Interviewer: The target is the PUA domain of tRNA-guanine(15) transglycosylase from Korarchaeum cryptofilum.

Target sequence: KGRVVVKGLFSDTVARGTTVFVKFVKEADPSIRPKSEVIVVNESDELLATGKAVLSGVEYHQYHPDHPFIIIRRHV

Starting nanobody: QVQLQESGGGLVQAGGSLRLSCAASGSTSNILDYGWYRQAPGKQRELLASIDIGGYTEYADSVKDRFTISRDNAKNTVYLQINSLKPEDTAVYYCNSFVLISRDYAKTYWGQGTQVTVSS

Modelled complex:
């Protein structure tokens, strides 16, 4: 299962169920493909949410910072 | 909608300092962070510093010993103190804000920029 790390300042926002926008992302597994299930963690590797990717893990860098990356399905 | 207005640029001699301001107006309650950027002629726009709603700051390595970002929440204004200026710092300086419009939609707003010109 692919793993996405969000920047610490956005962790609370994601934990409340907000979409992970490209701007939020510190790093993402390059194996992530669109429609795949992912786990979303903070910089301390603590689980924040699970969701579905709308971009690939290698190409998301090319999208505008306000573009969605992970749509949250469940959150803490 | 958020509107951003930079000010404080100008002509300054090398070694000098300026304080840039970015005043935010409009629907400012959902701003998640502010950033300061610059763009010199023929170069890509580069991130210099950011500050979030909790006061956390980050800096590009190239400027972290000379530039300081801060904000005044009561005035919805973000500042960039730029010290020990060099001719290489000549650029248009922009602020932006990242605004969460809804759970599934965000938008980045940019100011018009303020010119900083550093003479040798």
């Amino acid at each position: 299962k692919g793993r996405v790390v969000v920047k610490g300042l956005f962790s609370d926002t994601v934990a409340r169920g907000t979409t992970v926008f490209v701007k939020f992302v510190k790093e993402a597994d390059p194996s992530i493909r669109p429609k795949s299930e992912v786990i979303v963690v903070n910089e301390s590797d603590e689980l924040l949410a699970t969701g579905k990717a709308v971009l690939s893990g290698v190409e998301y860098h090319q999208y505008h910072p306000d573009h969605p990356f992970i749509i949250i399905r469940r959150h803490v | 909608q958020v509107q951003l207005q930079e000010s404080g640029g100008g002509l300054v001699q090398a070694g000098g300092s300026l304080r840039l301001s970015c005043a935010a107006s409009g629907s400012t309650s959902n701003i998640l962070d502010y950033g300061w950027y610059r763009q010199a002629p023929g170069k890509q726009r580069e991130l210099l510093a950011s500050i979030d709603i909790g006061g956390y700051t980050e800096y590009a390595d190239s400027v972290k010993d000379r530039f300081t970002i801060s904000r005044d929440n009561a005035k919805n204004t973000v500042y960039l103190q730029i010290n020990s200026l060099k001719p290489e710092d000549t650029a248009v300086y922009y602020c932006n804000s990242f605004v969460l419009i809804s759970r599934d939609y965000a938008k980045t707003y940019w100011g018009q920029g303020t010119q900083v010109t550093v003479s040798s």

Designer: All structures and outcomes here come from computation, not from experiment.

Interviewer: Numbering the nanobody sequentially, is the mutant with Asp33 to Ser, Asp52 to Tyr and Ala106 to Gly predicted to be the better binder?

Designer: No, predicted far worse, with no reliable pose. In the starting design, Asp33 forms a salt bridge with target Lys23, while Asp52 and Ala106 rest against target Leu9 and Phe21. Serine cannot supply that charge, though any of the replacements could be responsible.

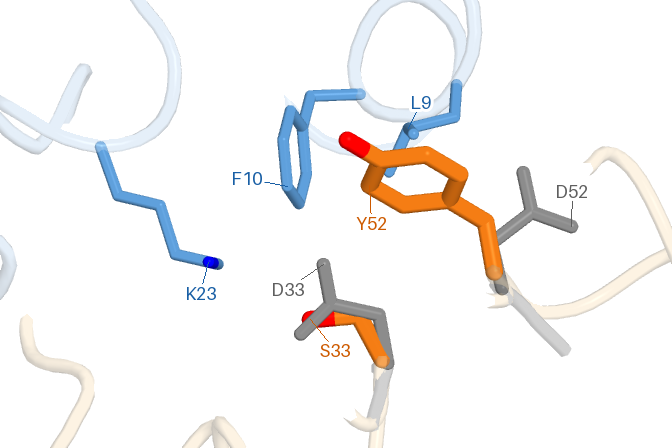
Asp52 to Tyr and Asp33 to Ser, overlaid on the earlier pose by target Leu9, Phe10 and Lys23, with old side chains gray, new ones orange and target residues blue. Throughout, dashed lines are the polar contacts of just the one model drawn; the text goes by what most predictions agree on, which may be fewer bonds.

Interviewer: Would Asp52 to Asn with Arg103 to Glu strengthen the grip?

Designer: No, the predicted grip is far weaker, and the pose becomes uncertain. Arg103 lies against target Gly17 and Thr18 and makes a backbone hydrogen bond with Thr19. Both replacements alter charge, and their effects cannot be separated.

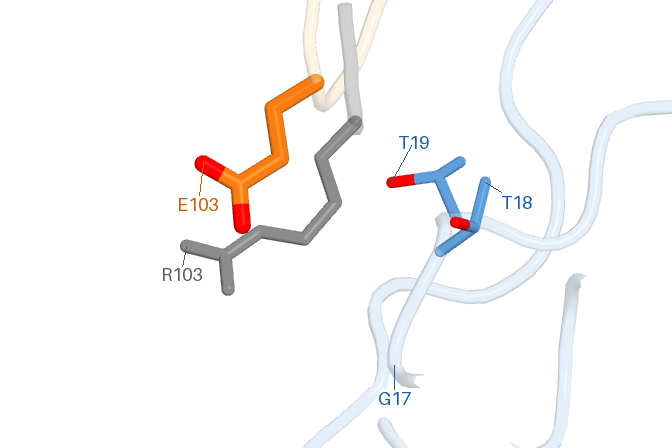
Arg103 to Glu, overlaid near target Gly17, Thr18 and Thr19.

Interviewer: With Phe98 to Leu and Leu100 to Met, would the complex be more or less stable?

Designer: Far less stable in the prediction, with no dependable pose. In CDR3, Phe98 contacts target Phe21, Lys23, Phe24 and Asp66, and Leu100 meets Thr18 and Phe21. Both replacements stay hydrophobic, which suggests that shape matters here.

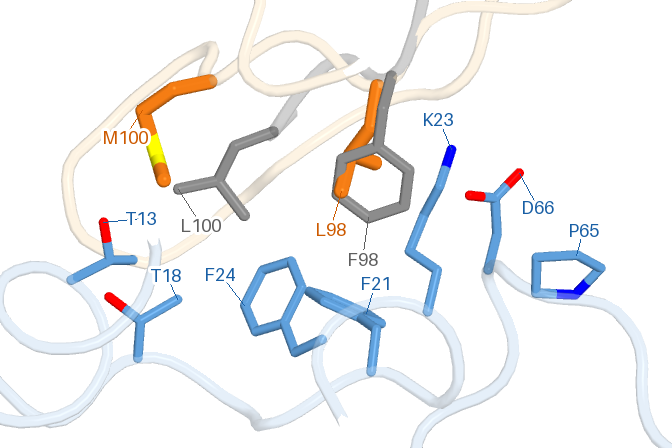
Phe98 to Leu and Leu100 to Met, by target Thr18, Phe21 and Phe24.

Interviewer: Do Tyr56 to Arg, Arg103 to Glu and Asp104 to Tyr sacrifice binding strength?

Designer: No, predicted strength improves, and this becomes the running best. Tyr56 has no steady contact, whereas arginine reaches target Gly8 and Leu9 and forms a salt bridge with Asp12. Tyr104 trades a hydrogen bond to target Thr19 for hydrophobic contact with Ile71, while Glu103 keeps a backbone hydrogen bond to Thr19. The new contacts plausibly help, but none earns sole credit.

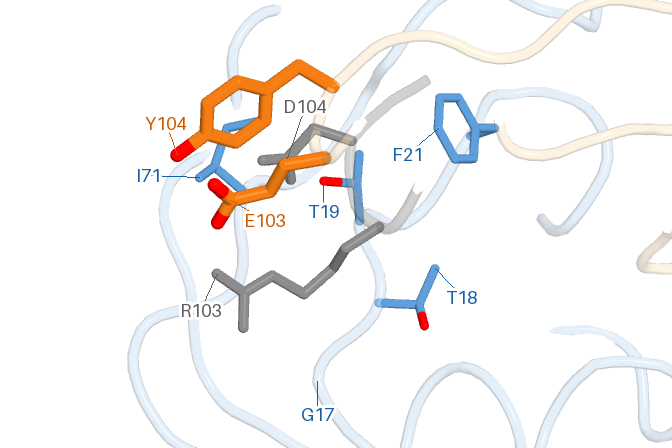
Arg103 to Glu and Asp104 to Tyr, near target Thr19 and Ile71.

Interviewer: Is the mutant with Arg56 to Leu and Thr57 to Ile predicted to bind better?

Designer: No, predicted worse. Neither new CDR2 residue holds on to the target. Thr57 only grazes target Leu9, so losing the arginine's packing and salt bridge is the likelier cause.

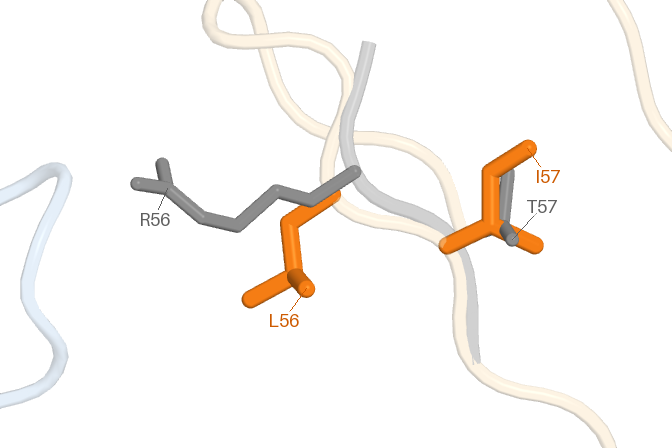
Arg56 to Leu and Thr57 to Ile, with the old binder overlaid on the new pose.

Interviewer: Would Thr57 to Ala with Ala106 to Tyr tighten the hold?

Designer: No, the modelled hold weakens greatly, leaving no trustworthy pose. Ala106 sits against target Phe21, where a tyrosine ring may not fit, although the change at 57 could contribute.

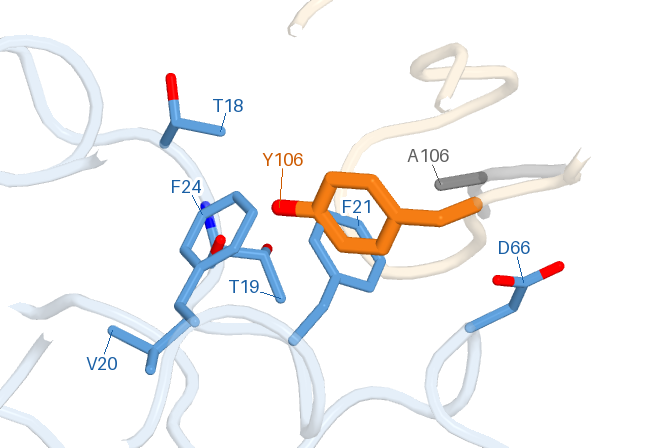
Ala106 to Tyr, overlaid near target Thr19, Phe21 and Phe24.

Interviewer: How would Tyr104 to Ala and Tyr105 to Phe affect the complex's stability?

Designer: It is predicted to be about equally stable, so the running best stands. Alanine only brushes target Ile71, and either ring at 105 scarcely reaches target Phe21. Tyr104's packing appears dispensable here.

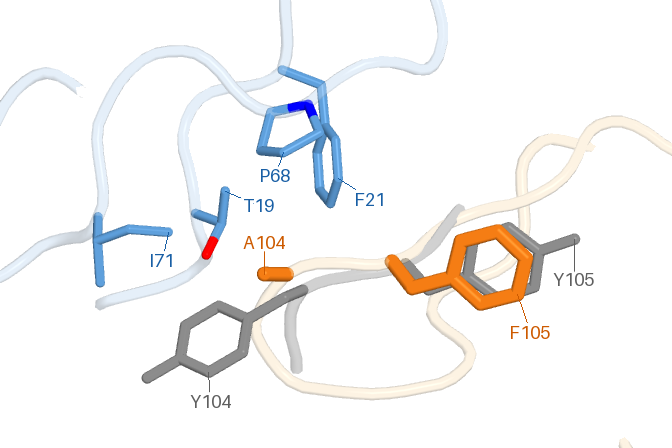
Tyr104 to Ala and Tyr105 to Phe, near target Phe21 and Ile71.

Interviewer: Do Glu103 to Ser and Lys107 to Tyr cost binding strength?

Designer: Yes, predicted strength falls. Serine still bonds to target Thr19, and position 107 stays marginal to target Asp66. But the binder's Tyr104 leaves target Ile71 and its Thr108 loses a hydrogen bond to Asp66, perhaps reflecting a shift in CDR3.

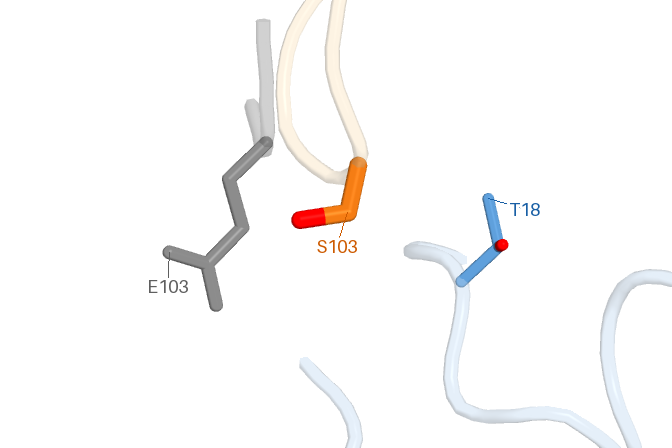
Glu103 to Ser, beside target Thr18.

Interviewer: Is the mutant with Asn30 to Gly and Tyr105 to Arg predicted to be the better binder?

Designer: Yes, predicted better, and it becomes the running best. Position 30 in CDR1 has no steady contact before or after, and 105 still just skims target Phe21. The contacts do not explain the gain.

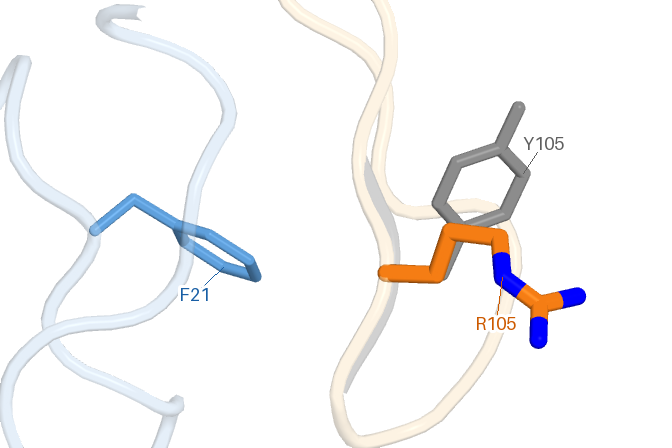
Tyr105 to Arg, beside target Phe21.

Interviewer: Would Asp52 to Asn with Gly55 to Asp strengthen the grip?

Designer: Yes, predicted binding strengthens, and both replacements carry forward. Asn52 stays against target Leu9 and adds a hydrogen bond to its backbone, while 55 makes no lasting contact either way. An amide can donate a hydrogen bond where a carboxylate cannot, which may help. Yet Asn52 and Glu103, both now in the running best, fare very poorly together in the starting design, so context evidently matters.

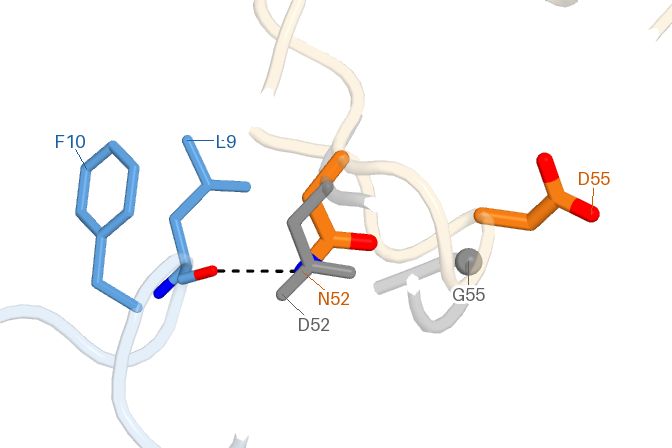
Asp52 to Asn and Gly55 to Asp, near target Leu9 and Phe10.

Interviewer: With Ser50 to Trp, Arg56 to Asn and Glu103 to Leu, is the complex more or less stable?

Designer: Far less stable, as modelled. Tryptophan extends position 50's contact from target Leu9 to Phe10, but the binder's Asn52 and Asp33 lose their packing against those two residues, suggesting crowding. Arg56, by now hydrogen-bonded to the backbone of target Gly8, gives way to an asparagine that bonds only to Asp12. Leu103 keeps the bond to target Thr19.

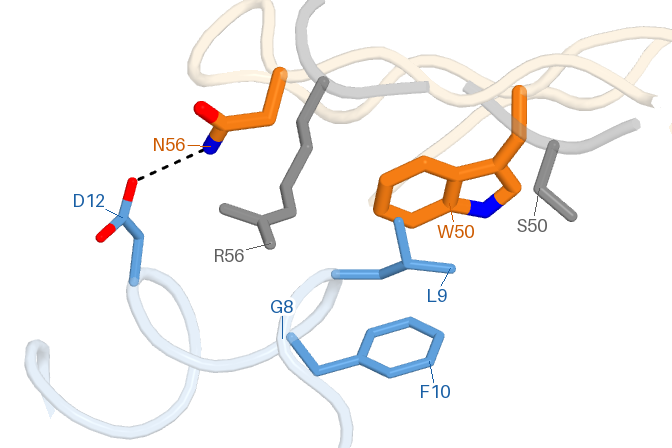
Arg56 to Asn and Ser50 to Trp, by target Gly8, Leu9, Phe10 and Asp12.

Interviewer: Do Leu32 to Glu and Asn52 to Met sacrifice strength?

Designer: Yes, a great deal of predicted strength, and no credible pose emerges. Leu32 rests against target Thr13, where a charge may be costly to bury, and methionine lacks the amide that bonds to target Leu9.

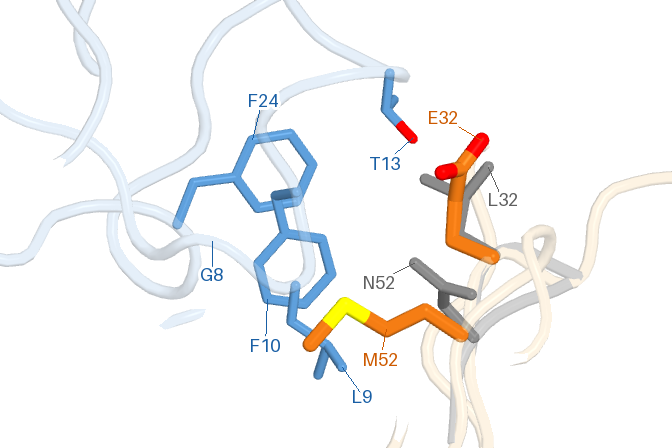
Asn52 to Met and Leu32 to Glu, overlaid near target Leu9 and Thr13.

Interviewer: Is the mutant with Ser50 to Thr and Leu100 to Phe predicted to bind better?

Designer: No, predicted far worse. Threonine keeps the contact with target Leu9. Phe100 retains target Phe21 but loses Thr18, and the binder's Leu32 leaves target Thr13. Either larger side chain may disturb a close fit.

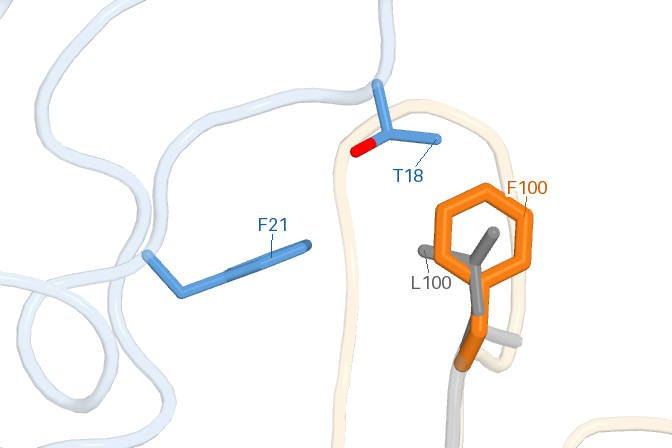
Leu100 to Phe, near target Thr18 and Phe21.

Interviewer: Would Tyr104 to Phe with Arg105 to Leu improve the grip?

Designer: No, predicted binding stays roughly where it is, and the running best is unchanged. Phenylalanine still meets target Ile71, and leucine, like arginine, hardly reaches target Phe21. Neither the hydroxyl nor the charge seems essential.

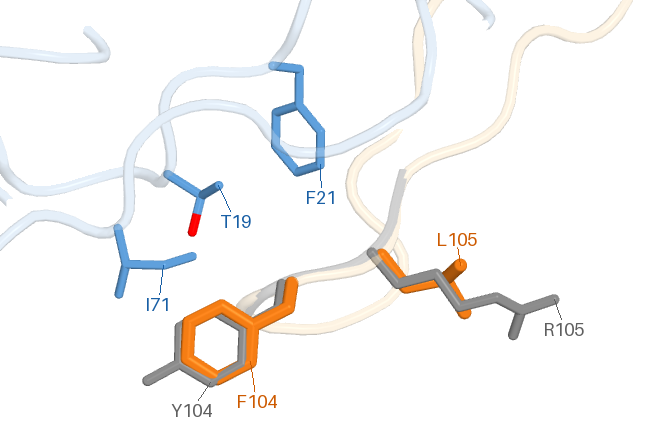
Tyr104 to Phe and Arg105 to Leu, near target Phe21 and Ile71.

Interviewer: Would Asn52 to Leu and Phe98 to Val make the complex more or less stable?

Designer: Far less stable by prediction, with the pose unresolved. Leucine cannot make the side-chain hydrogen bond to target Leu9, and valine is probably too short to span target Phe21, Lys23, Phe24 and Asp66.

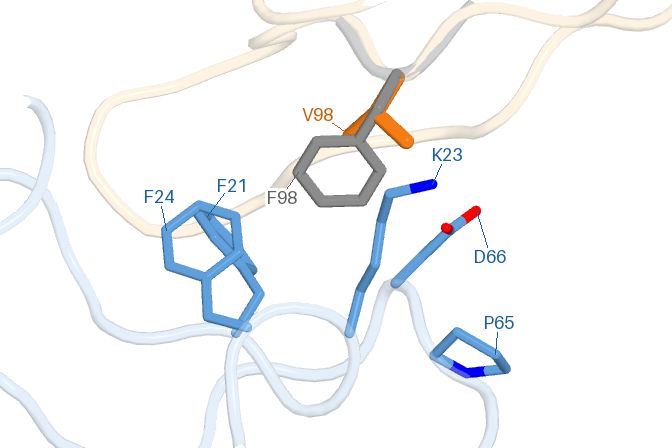
Phe98 to Val, overlaid near target Phe21, Lys23, Phe24 and Asp66.

Interviewer: Do Leu32 to Arg, Asp33 to Glu and Phe98 to Leu give up binding strength?

Designer: Yes, the predicted loss is large, and the pose is unreliable. Arginine puts a charge where leucine meets target Thr13, and Phe98's ring is gone. Glutamate keeps the charge but may be too long to reproduce Asp33's contacts with target Lys23 and Phe10.

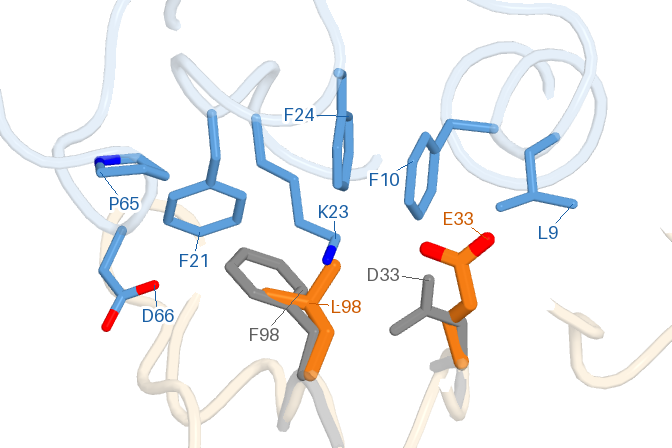
Phe98 to Leu and Asp33 to Glu, overlaid near target Phe10, Phe21 and Lys23.

Interviewer: Is the mutant with Asn52 to Tyr, Tyr104 to Val and Arg105 to Tyr predicted to be the better binder?

Designer: No, predicted far worse. Tyr52 lies against target Leu9 and Phe10 without the hydrogen bond, and the binder's Arg56 loses its bond to target Gly8. Val104 gives up target Ile71, and 105 stays peripheral. Since those two positions tolerate other changes, I suspect 52 most.

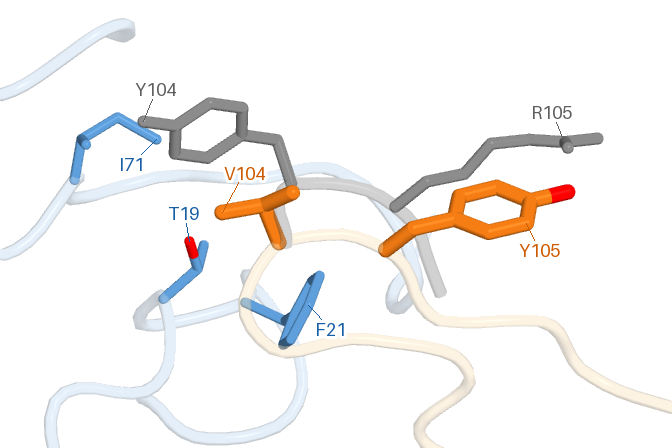
Tyr104 to Val and Arg105 to Tyr, near target Thr19, Phe21 and Ile71.

Interviewer: Which design comes out best overall?

Designer: The one carrying Asn30 to Gly, Asp52 to Asn, Gly55 to Asp, Tyr56 to Arg, Arg103 to Glu, Asp104 to Tyr and Tyr105 to Arg. It is predicted to bind far better than the start, with a confidently modelled interface.

Its sequence: QVQLQESGGGLVQAGGSLRLSCAASGSTSGILDYGWYRQAPGKQRELLASINIGDRTEYADSVKDRFTISRDNAKNTVYLQINSLKPEDTAVYYCNSFVLISEYRAKTYWGQGTQVTVSS

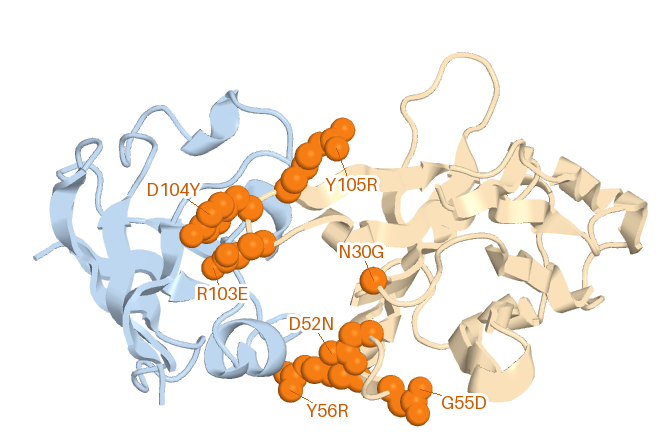
The whole final complex, target pale blue and binder pale orange, with side chains that differ from the start as orange spheres.

Interviewer: What does this target want from a binder?

Designer: The predictions favor covering target Phe21 with an aromatic Phe98, a branched Leu100 and a small Ala106. In CDR1, they favor hydrophobic Leu32 against target Thr13 and a short, acidic Asp33 opposite Lys23. Around target Gly8 and Leu9, they favor a small Ser50, with Asn52 and Arg56 hydrogen-bonding to the target's backbone. Binder positions 103 and 108 add hydrogen bonds to target Thr19 and Asp66, while 104 and 105 seem more forgiving.

Because every mutant combines replacements, these preferences are inferences. With that caveat, the predictions favor avoiding extra bulk at binder positions 50, 100 and 106, charge at 32, hydrophobic replacements at 52, and anything smaller than phenylalanine at 98.